The binder, an antibody Fv, covered a patch of strands and loops on a bacterial cyclophilin-like domain-containing protein, where exposed backbone lay among hydrophobic, polar and charged side chains. All structures and binding outcomes here were computed, with no measured affinities behind them.

Target sequence: MTKIKIIAGNKEIPATLNDTVAAKDFFKRLPVTVTGSNSGIDICCTLSEGKFDPSEKQTGWKNGDISVADGWLALLYGGQEQSGSYPGMMIVGHIEGAYISEVADFPSRTQVTVELA

Starting Fv: VH: EVQLVQSGAEVKKPGASVKVSCKASGYTLTFFYMHWVRQAPGQGLEWIGGINPSTGKAKYRQKFQGRVTMTADTSTSTVYMELSSLRSEDTAVYYCARAEPEPGFFKVLNGLGVWGQGTLVTVSS VL: DVQVTQSPSSLSASVGDRVTITCRSSQSLRFSEDINDLSWYLHKPGKAPQLLIYEASNRLSGVPDRFSGSGSGTDFTLTISSLQPEDFATYYCMQDLNLPYTFGQGTKVEIK

Predicted structure:
């Protein structure tokens, strides 16, 4: 499990990457700085899809999951109970549980930097 | 299609409270912020506040802090705005509005692209 | 709070006229090099407001191309290149960089 941090403004959010193909690909691209928007369930950032294993995609997410898929980096903080209709999630990591509510409080538009911890 | 349908017009006395509903259809309420905007007769548009339905957290313009409460009921896909201690200057049309999504996953624009039809609240003695 | 001021407060115009409305913010609305968080709305009595322009210059899908937005930082302009009968309305800019979101006071475009 690779430790990373997510930086927005003066906030530093600890997270980890898993061992998926997409997570390893995402790791190679760090550090990245992207523009995020706060949708109400995630911080949705533009980020090219990269390499992934289609068999590692899943339906739905848990709050705290990080997904890199379909040209987006998603920091998911909400909506897990309604996520069961979304089959194309590529979960690459997870935000440390104590910090999920802090991500939910990000401004409606945020510059997001992801780097090694 | 995506719609926001609000409750009907209300007539209230000064000092009373009003609770306006905004029912969402055509999308999952939890996935987007909901905002409230009003327009008093002869006045411009005024943002009141907004609620994140997934967290239940709301933020209000300072002048309404303490008099407004926004809530979401995800089981009925409905957001509510309650305004208390009504005054005659609270007479207005109240709108709910959702952020406009960008094509793709859940990316949203800051602009308010989907609006309810409005609810007239009249406060008179 | 960020103050947003429109000019003019009203104007009279004929069908076919070019109409220009300006919006000035008390603080910069530039989020990044390419992003300025100002939106423009059209509002008619008895109807909900309608989003026209987001991020200062981007026309919402379905909005006619006679509507265009420009500007950056603190100064923004909405232009209607050839006014149509359905365009007689009140127009609002709104800064949407920082809460609370704040509207300009409105510009009423009336038939001459």
């Amino acid at each position: 499990m690779t430790k990373i941090k997510i930086i927005a403004g003066n906030k530093e959010i600890p997270a980890t990457l898993n061992d998926t193909v997409a997570a390893k690909d995402f790791f190679k691209r760090l550090p990245v700085t992207v523009t995020g928007s706060n949708s109400g369930i995630d911080i949705c950032c533009t980020l090219s899809e990269g390499k992934f294993d289609p068999s590692e995609k899943q339906t739905g997410w848990k709050n705290g999951d990080i997904s890199v898929a379909d040209g987006w980096l998603a920091l998911l903080y909400g909506g897990q109970e309604q996520s069961g209709s979304y089959p194309g999630m590529m979960i690459v990591g997870h935000i440390e549980g104590a910090y999920i509510s802090e991500v939910a409080d990000f401004p409606s538009r945020t510059q997001v930097t992801v780097e090694l911890a | 299609e995506v719609q926001l349908v609000q409750s009907g017009a209300e007539v209230k006395k000064p000092g009373a409270s009003v609770k306006v509903s905004c029912k969402a259809s055509g999308y999952t309420l939890t996935f987007f912020y909901m905002h409230w905007v009003r327009q008093a007769p002869g006045q411009g548009l005024e943002w009141i506040g907004g609620i994140n339905p997934s967290t239940g957290k709301a933020k209000y313009r300072q002048k309404f802090q303490g008099r407004v409460t926004m809530t979401a009921d995800t089981s009925t896909s409905t957001v509510y705005m309650e305004l208390s201690s009504l005054r005659s200057e609270d007479t207005a049309v109240y709108y709910c509005a959702r952020a406009e999504p960008e094509p793709g996953f859940f990316k949203v624009l800051n602009g308010l692209g989907v609006w309810g039809q409005g609810t007239l609240v009249t406060v008179s003695s | 709070d960020v103050q947003v001021t429109q000019s003019p407060s009203s104007l009279s115009a004929s069908v076919g006229d070019r109409v220009t409305i300006t919006c000035r913010s008390s603080q910069s609305l530039r989020f990044s090099e390419d992003i300025n968080d100002l939106s423009w709305y059209l509002h008619k009595p008895g109807k909900a407001p309608q989003l026209l322009i987001y991020e200062a210059s981007n026309r919402l899908s379905g909005v006619p191309d006679r509507f265009s937005g420009s500007g950056s930082g603190t100064d923004f302009t909405l232009t209607i290149s050839s006014l149509q009968p359905e365009d007689f309305a009140t127009y609002y800019c709104m800064q949407d960089l920082n809460l609370p979101y704040t509207f300009g006071q409105g510009t009423k475009v009336e038939i001459k």

Binder residues carry the prefix H: (heavy chain) or L: (light chain) and are numbered sequentially along each chain, while target residues have no prefix. At the start, the heavy chain lay over the S39 to I41 loop and residues including W72, Y77 and Q82. The light chain met the strand from R109 to Q111. Each round made a substitution in the incumbent, the best design so far.

## Round 1: H:T30V

The predicted affinity conferred by H:T30V roughly equalled that of the incumbent, which stayed. Threonine and valine both rested against Q82 from CDR-H1. They are similar in shape, so the hydroxyl seemed to matter little here.

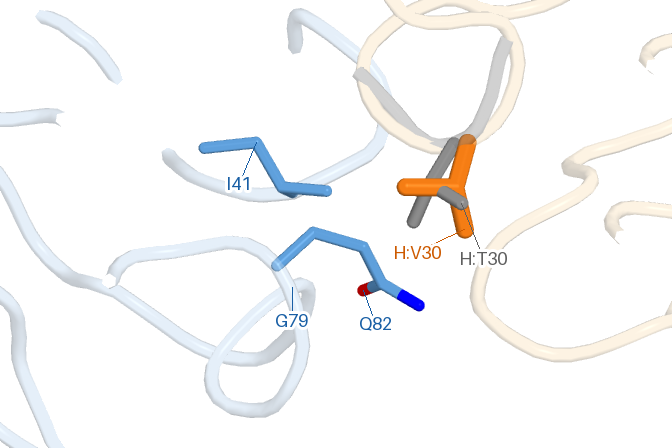
H:T30V near I41, G79 and Q82, with the old side chain in gray, the new one in orange and target residues in blue. Dashes in these pictures mark polar contacts in a single prediction; some don't hold up in repeat predictions, and the text doesn't count them.

## Round 2: H:Y33F

For the H:Y33F variant, predicted binding improved, and it became the incumbent. The CDR-H1 tyrosine had touched G40 and shared a backbone-to-backbone hydrogen bond with S39. Phenylalanine instead lay against N38, S39 and G40. Removing the hydroxyl may have let the ring settle more fully onto this stretch.

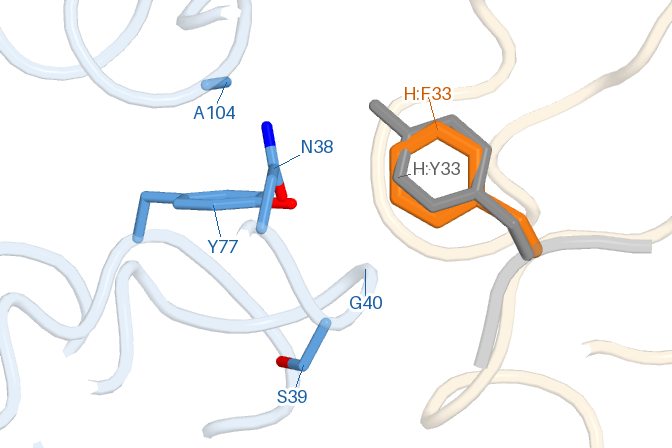
H:Y33F with target residues N38, S39 and G40.

## Round 3: H:F31N

With H:F31N, the target was expected to be held far more weakly, so the incumbent stayed. This CDR-H1 phenylalanine had nestled among I41, W61, G79, Q82 and Y86. The variant could not be placed reliably on the target. A small polar amide was probably a poor replacement for a ring in such hydrophobic surroundings.

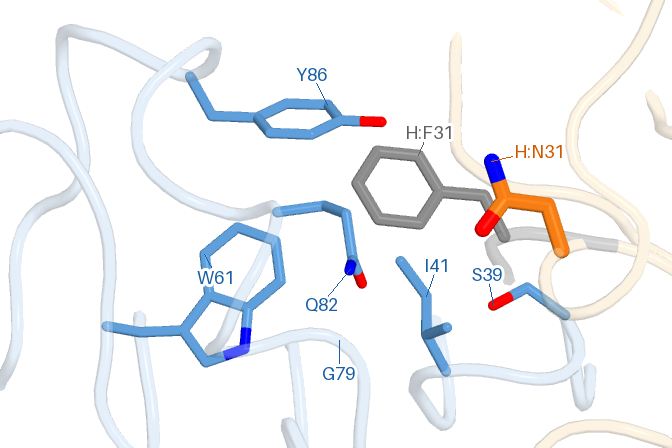
H:F31N with target residues I41, W61, Q82 and Y86.

## Round 4: H:S54V

The H:S54V variant's computed affinity decreased sharply, and it was set aside. Serine in CDR-H2 had hydrogen-bonded to the backbone of G40, whereas valine yielded no trustworthy model of the complex. Valine lacks the hydroxyl for that bond, and its branching may also have crowded the loop.

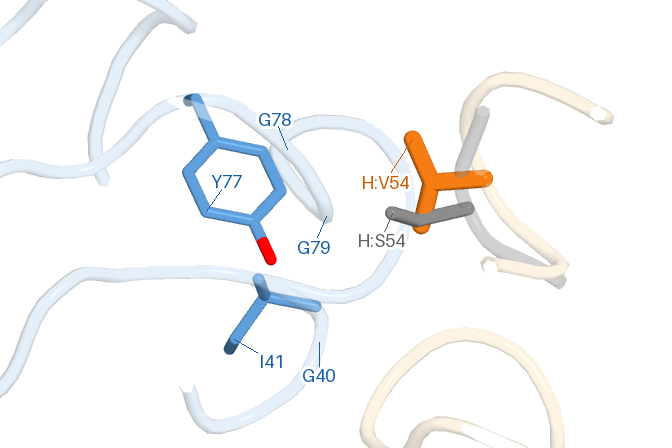
H:S54V with target residues G40, I41 and Y77.

## Round 5: H:F105W

The modelled affinity conferred by H:F105W about matched the incumbent's, so phenylalanine was kept. In the incumbent this CDR-H3 residue leaned on W72, while tryptophan leaned on M89. One hydrophobic contact apparently replaced another of similar worth.

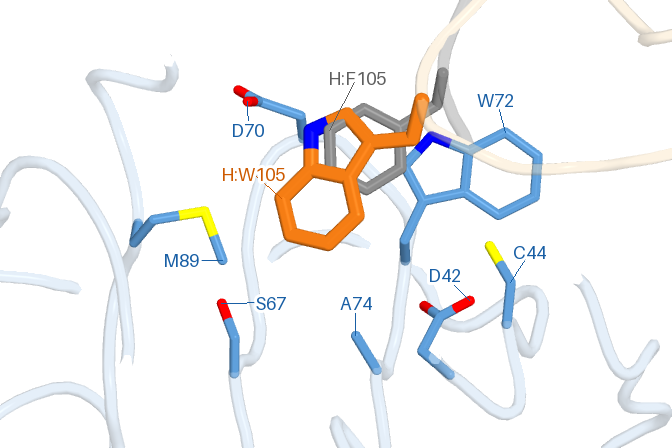
H:F105W with target residues W72, A74 and M89.

## Round 6: L:F31R

For the L:F31R variant, predicted binding deteriorated greatly, and the incumbent stood. The CDR-L1 ring had covered T35, R109, T110 and Q111, but no dependable binding arrangement emerged with arginine. The substitution removed a flat packing surface and probably brought positive charge close to R109.

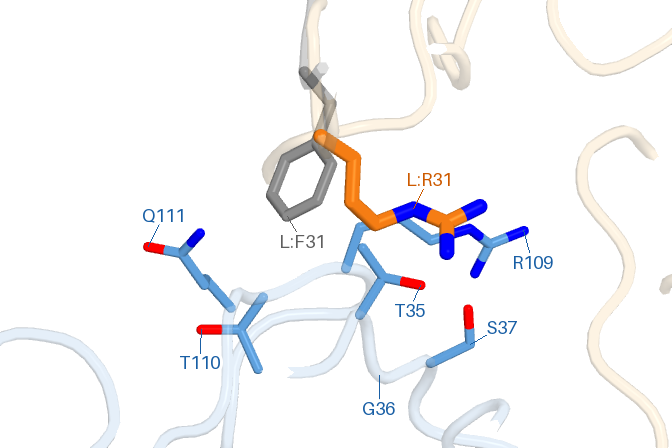
L:F31R with target residues T35, R109, T110 and Q111.

## Round 7: H:K57N

With H:K57N, the target was predicted to be held about as tightly, and lysine stayed. Its salt bridge from CDR-H2 to D105 gave way to a glancing contact. Elsewhere, H:F106 reached C44, and L:L97 replaced L:I35 against R109. Either the bridge contributed little, as is common for exposed ion pairs, or those shifts offset its loss.

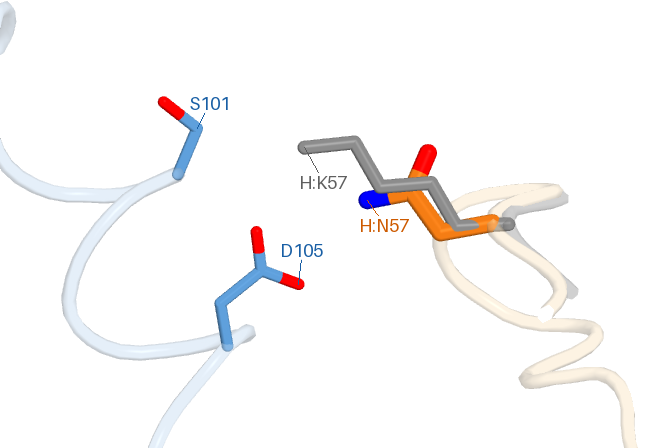
H:K57N with target residues S101 and D105.

## Round 8: H:T55D

The H:T55D variant's predicted affinity decreased, and it was dropped. Threonine in CDR-H2 had sat against Y77, but aspartate found no lasting partner. The hydrogen bond from H:N52 to Y77 also disappeared, as did the contact of H:V108 with S39. A carboxylate is costly to strip of water and probably suited this aromatic neighbour poorly.

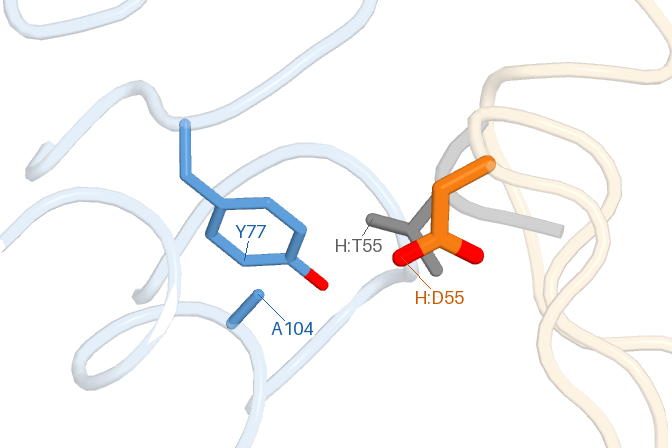
H:T55D with target residues Y77 and A104.

## Round 9: H:F31T

The computed affinity conferred by H:F31T trailed far behind the incumbent's, so the ring stayed. Where phenylalanine had engaged I41, W61, G79, Q82 and Y86, threonine only grazed S39, G40, I41 and Y86. H:T30 also lost Q82. Together with the asparagine result, this suggested that small polar residues could not fill the site.

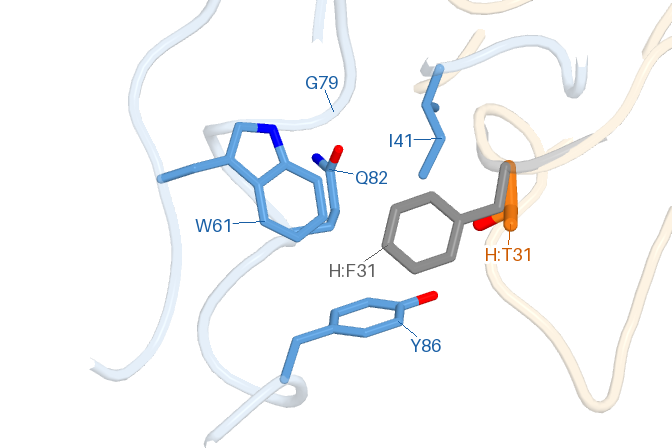
H:F31T with target residues I41, W61, Q82 and Y86.

## Round 10: H:T30W

For the H:T30W variant, modelled binding deteriorated, and threonine remained. Tryptophan still met Q82, but H:T28 no longer did, and L:D37 lost its packing against R109. Since valine had been tolerated, the likelier cause was bulk unsettling the interface rather than the missing hydroxyl.

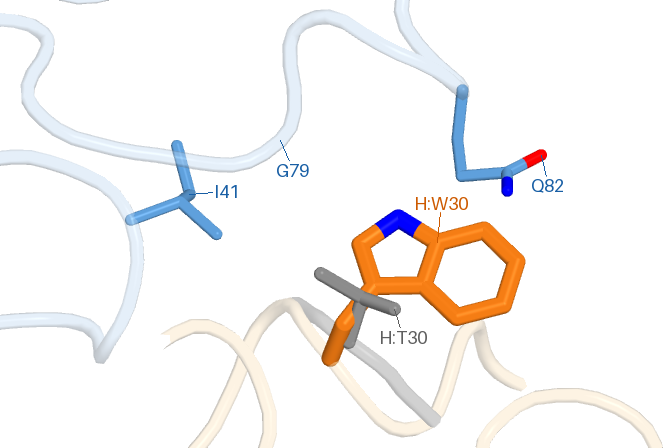
H:T30W with target residues I41, G79 and Q82.

## Round 11: H:K57Y

With H:K57Y, the target was expected to be held much more weakly, and the substitution was discarded. Lysine had paired with D105, while the tyrosine variant had no convincing bound structure. Asparagine had given up the same salt bridge without evident cost, so the bulky ring may have been the problem.

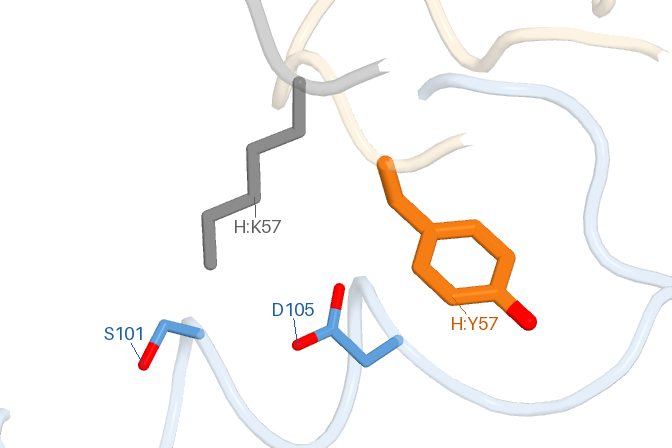
H:K57Y with target residues S101 and D105.

## Round 12: H:F32Y

The H:F32Y variant's predicted affinity increased, and it became the incumbent, retaining H:Y33F. Both the old and new rings in CDR-H1 merely brushed S39, although L:L97 in CDR-L3 gained a contact with R109. The local contacts did not explain the improvement, which may have been indirect.

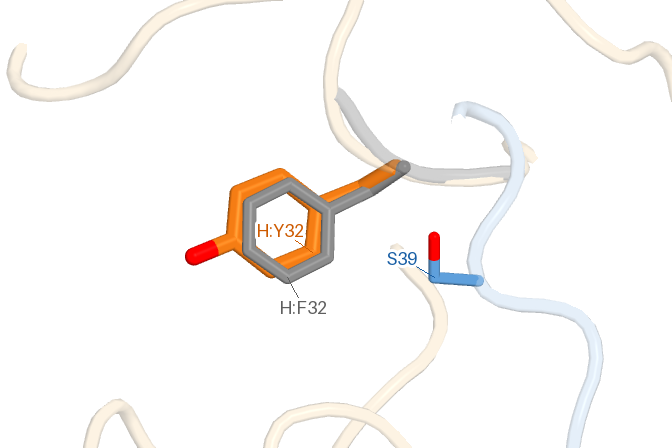
H:F32Y with target residue S39.

## Round 13: H:K107P

The modelled affinity conferred by H:K107P trailed that of the new incumbent, which was kept. Lysine in CDR-H3 had only skimmed C44 and W72. Proline pressed against W72, while H:F31 gained W61 and H:F105 gained M89. These added contacts did not account for the decline; proline's rigid backbone may have strained the loop.

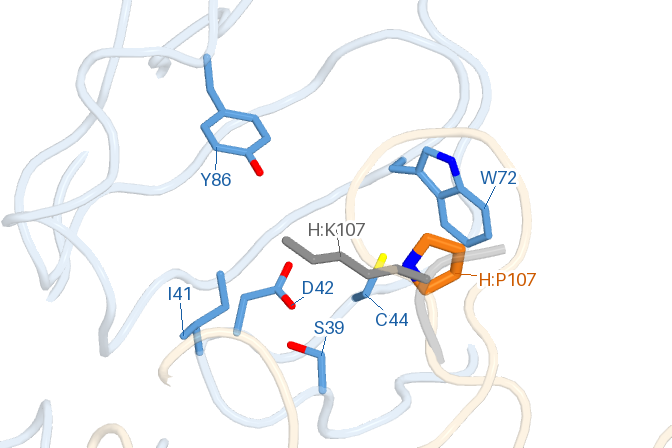
H:K107P with target residues C44 and W72.

## Round 14: H:S54N

For the H:S54N variant, computed binding deteriorated severely, so serine stayed. Asparagine touched I41 in place of the hydrogen bond to the G40 backbone. H:F31 gained W61, and H:F105 gained A74 and M89, but H:T30 lost Q82, H:T55 lost Y77, and H:N110 lost its hydrogen bond to S108. With valine also disfavored, the position seemed to need both small size and a well-placed hydroxyl.

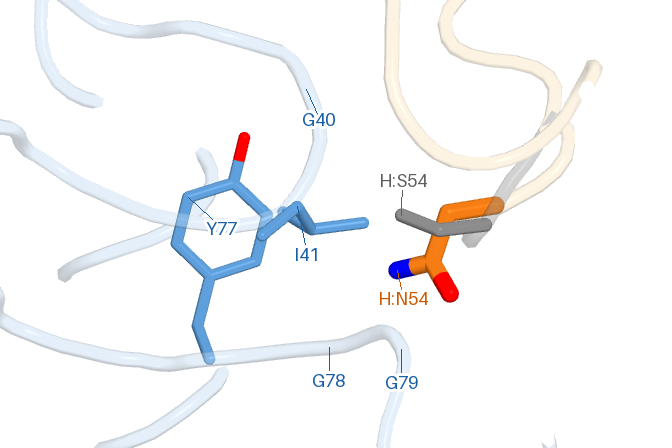
H:S54N with target residues G40, I41 and Y77.

## Round 15: H:N110H

With H:N110H, the target was predicted to be held about equally tightly, leaving the incumbent in place. Asparagine in CDR-H3 had hydrogen-bonded to S108, whereas histidine lay against S108 and R109. H:F31 also picked up W61, and H:F105 picked up M89. The new packing may have balanced the lost bond.

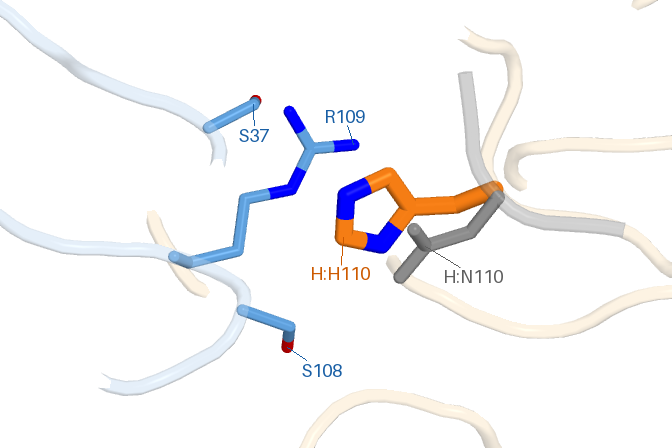
H:N110H with target residues S37, S108 and R109.

## Round 16: L:D37R

The L:D37R variant's computed affinity decreased steeply, and aspartate was retained. That CDR-L1 residue had formed a salt bridge with R109, and with arginine the Fv's placement became uncertain. Reversing the charge probably turned attraction into repulsion.

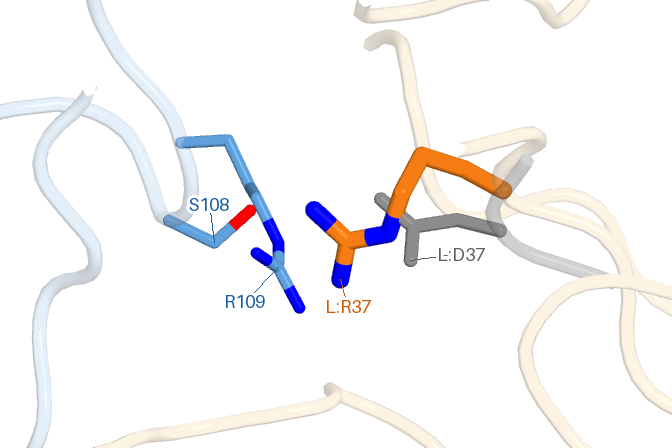
L:D37R with target residues S108 and R109.

## The resulting design

The best design carried H:Y33F and H:F32Y. Its predicted binding was far better than that of the starting Fv, and its interface was modelled with confidence.

Final Fv: VH: EVQLVQSGAEVKKPGASVKVSCKASGYTLTFYFMHWVRQAPGQGLEWIGGINPSTGKAKYRQKFQGRVTMTADTSTSTVYMELSSLRSEDTAVYYCARAEPEPGFFKVLNGLGVWGQGTLVTVSS VL: DVQVTQSPSSLSASVGDRVTITCRSSQSLRFSEDINDLSWYLHKPGKAPQLLIYEASNRLSGVPDRFSGSGSGTDFTLTISSLQPEDFATYYCMQDLNLPYTFGQGTKVEIK

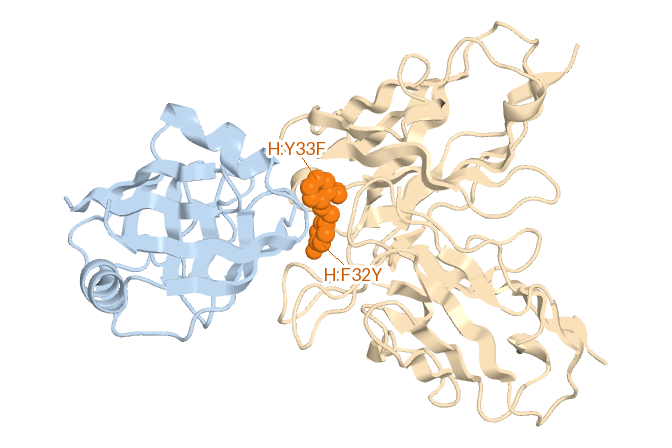
The final complex, with the target in pale blue, the binder in pale orange and the substituted side chains H:Y32 and H:F33 as orange spheres.

## What the predictions favored

The predictions favored an aromatic run in CDR-H1: H:F31 against I41 and Q82, tyrosine at H:32, and phenylalanine at H:33 over N38 to G40. In CDR-H2 they favored the small hydroxyl of H:S54 at the G40 backbone, and threonine over aspartate at H:55 beside Y77. Around R109 they favored the ring of L:F31 and the negative charge of L:D37. L:E55 also paired with R109, and H:N52 and H:V108 formed hydrogen bonds to the target, but these positions were never varied.

There was some latitude, without predicted gain, for valine at H:30, asparagine at H:57, tryptophan at H:105 and histidine at H:110. The predictions argued against small polar residues at H:31, larger side chains at H:54, bulky rings at H:30 or H:57, proline at H:107, and positive charge facing R109.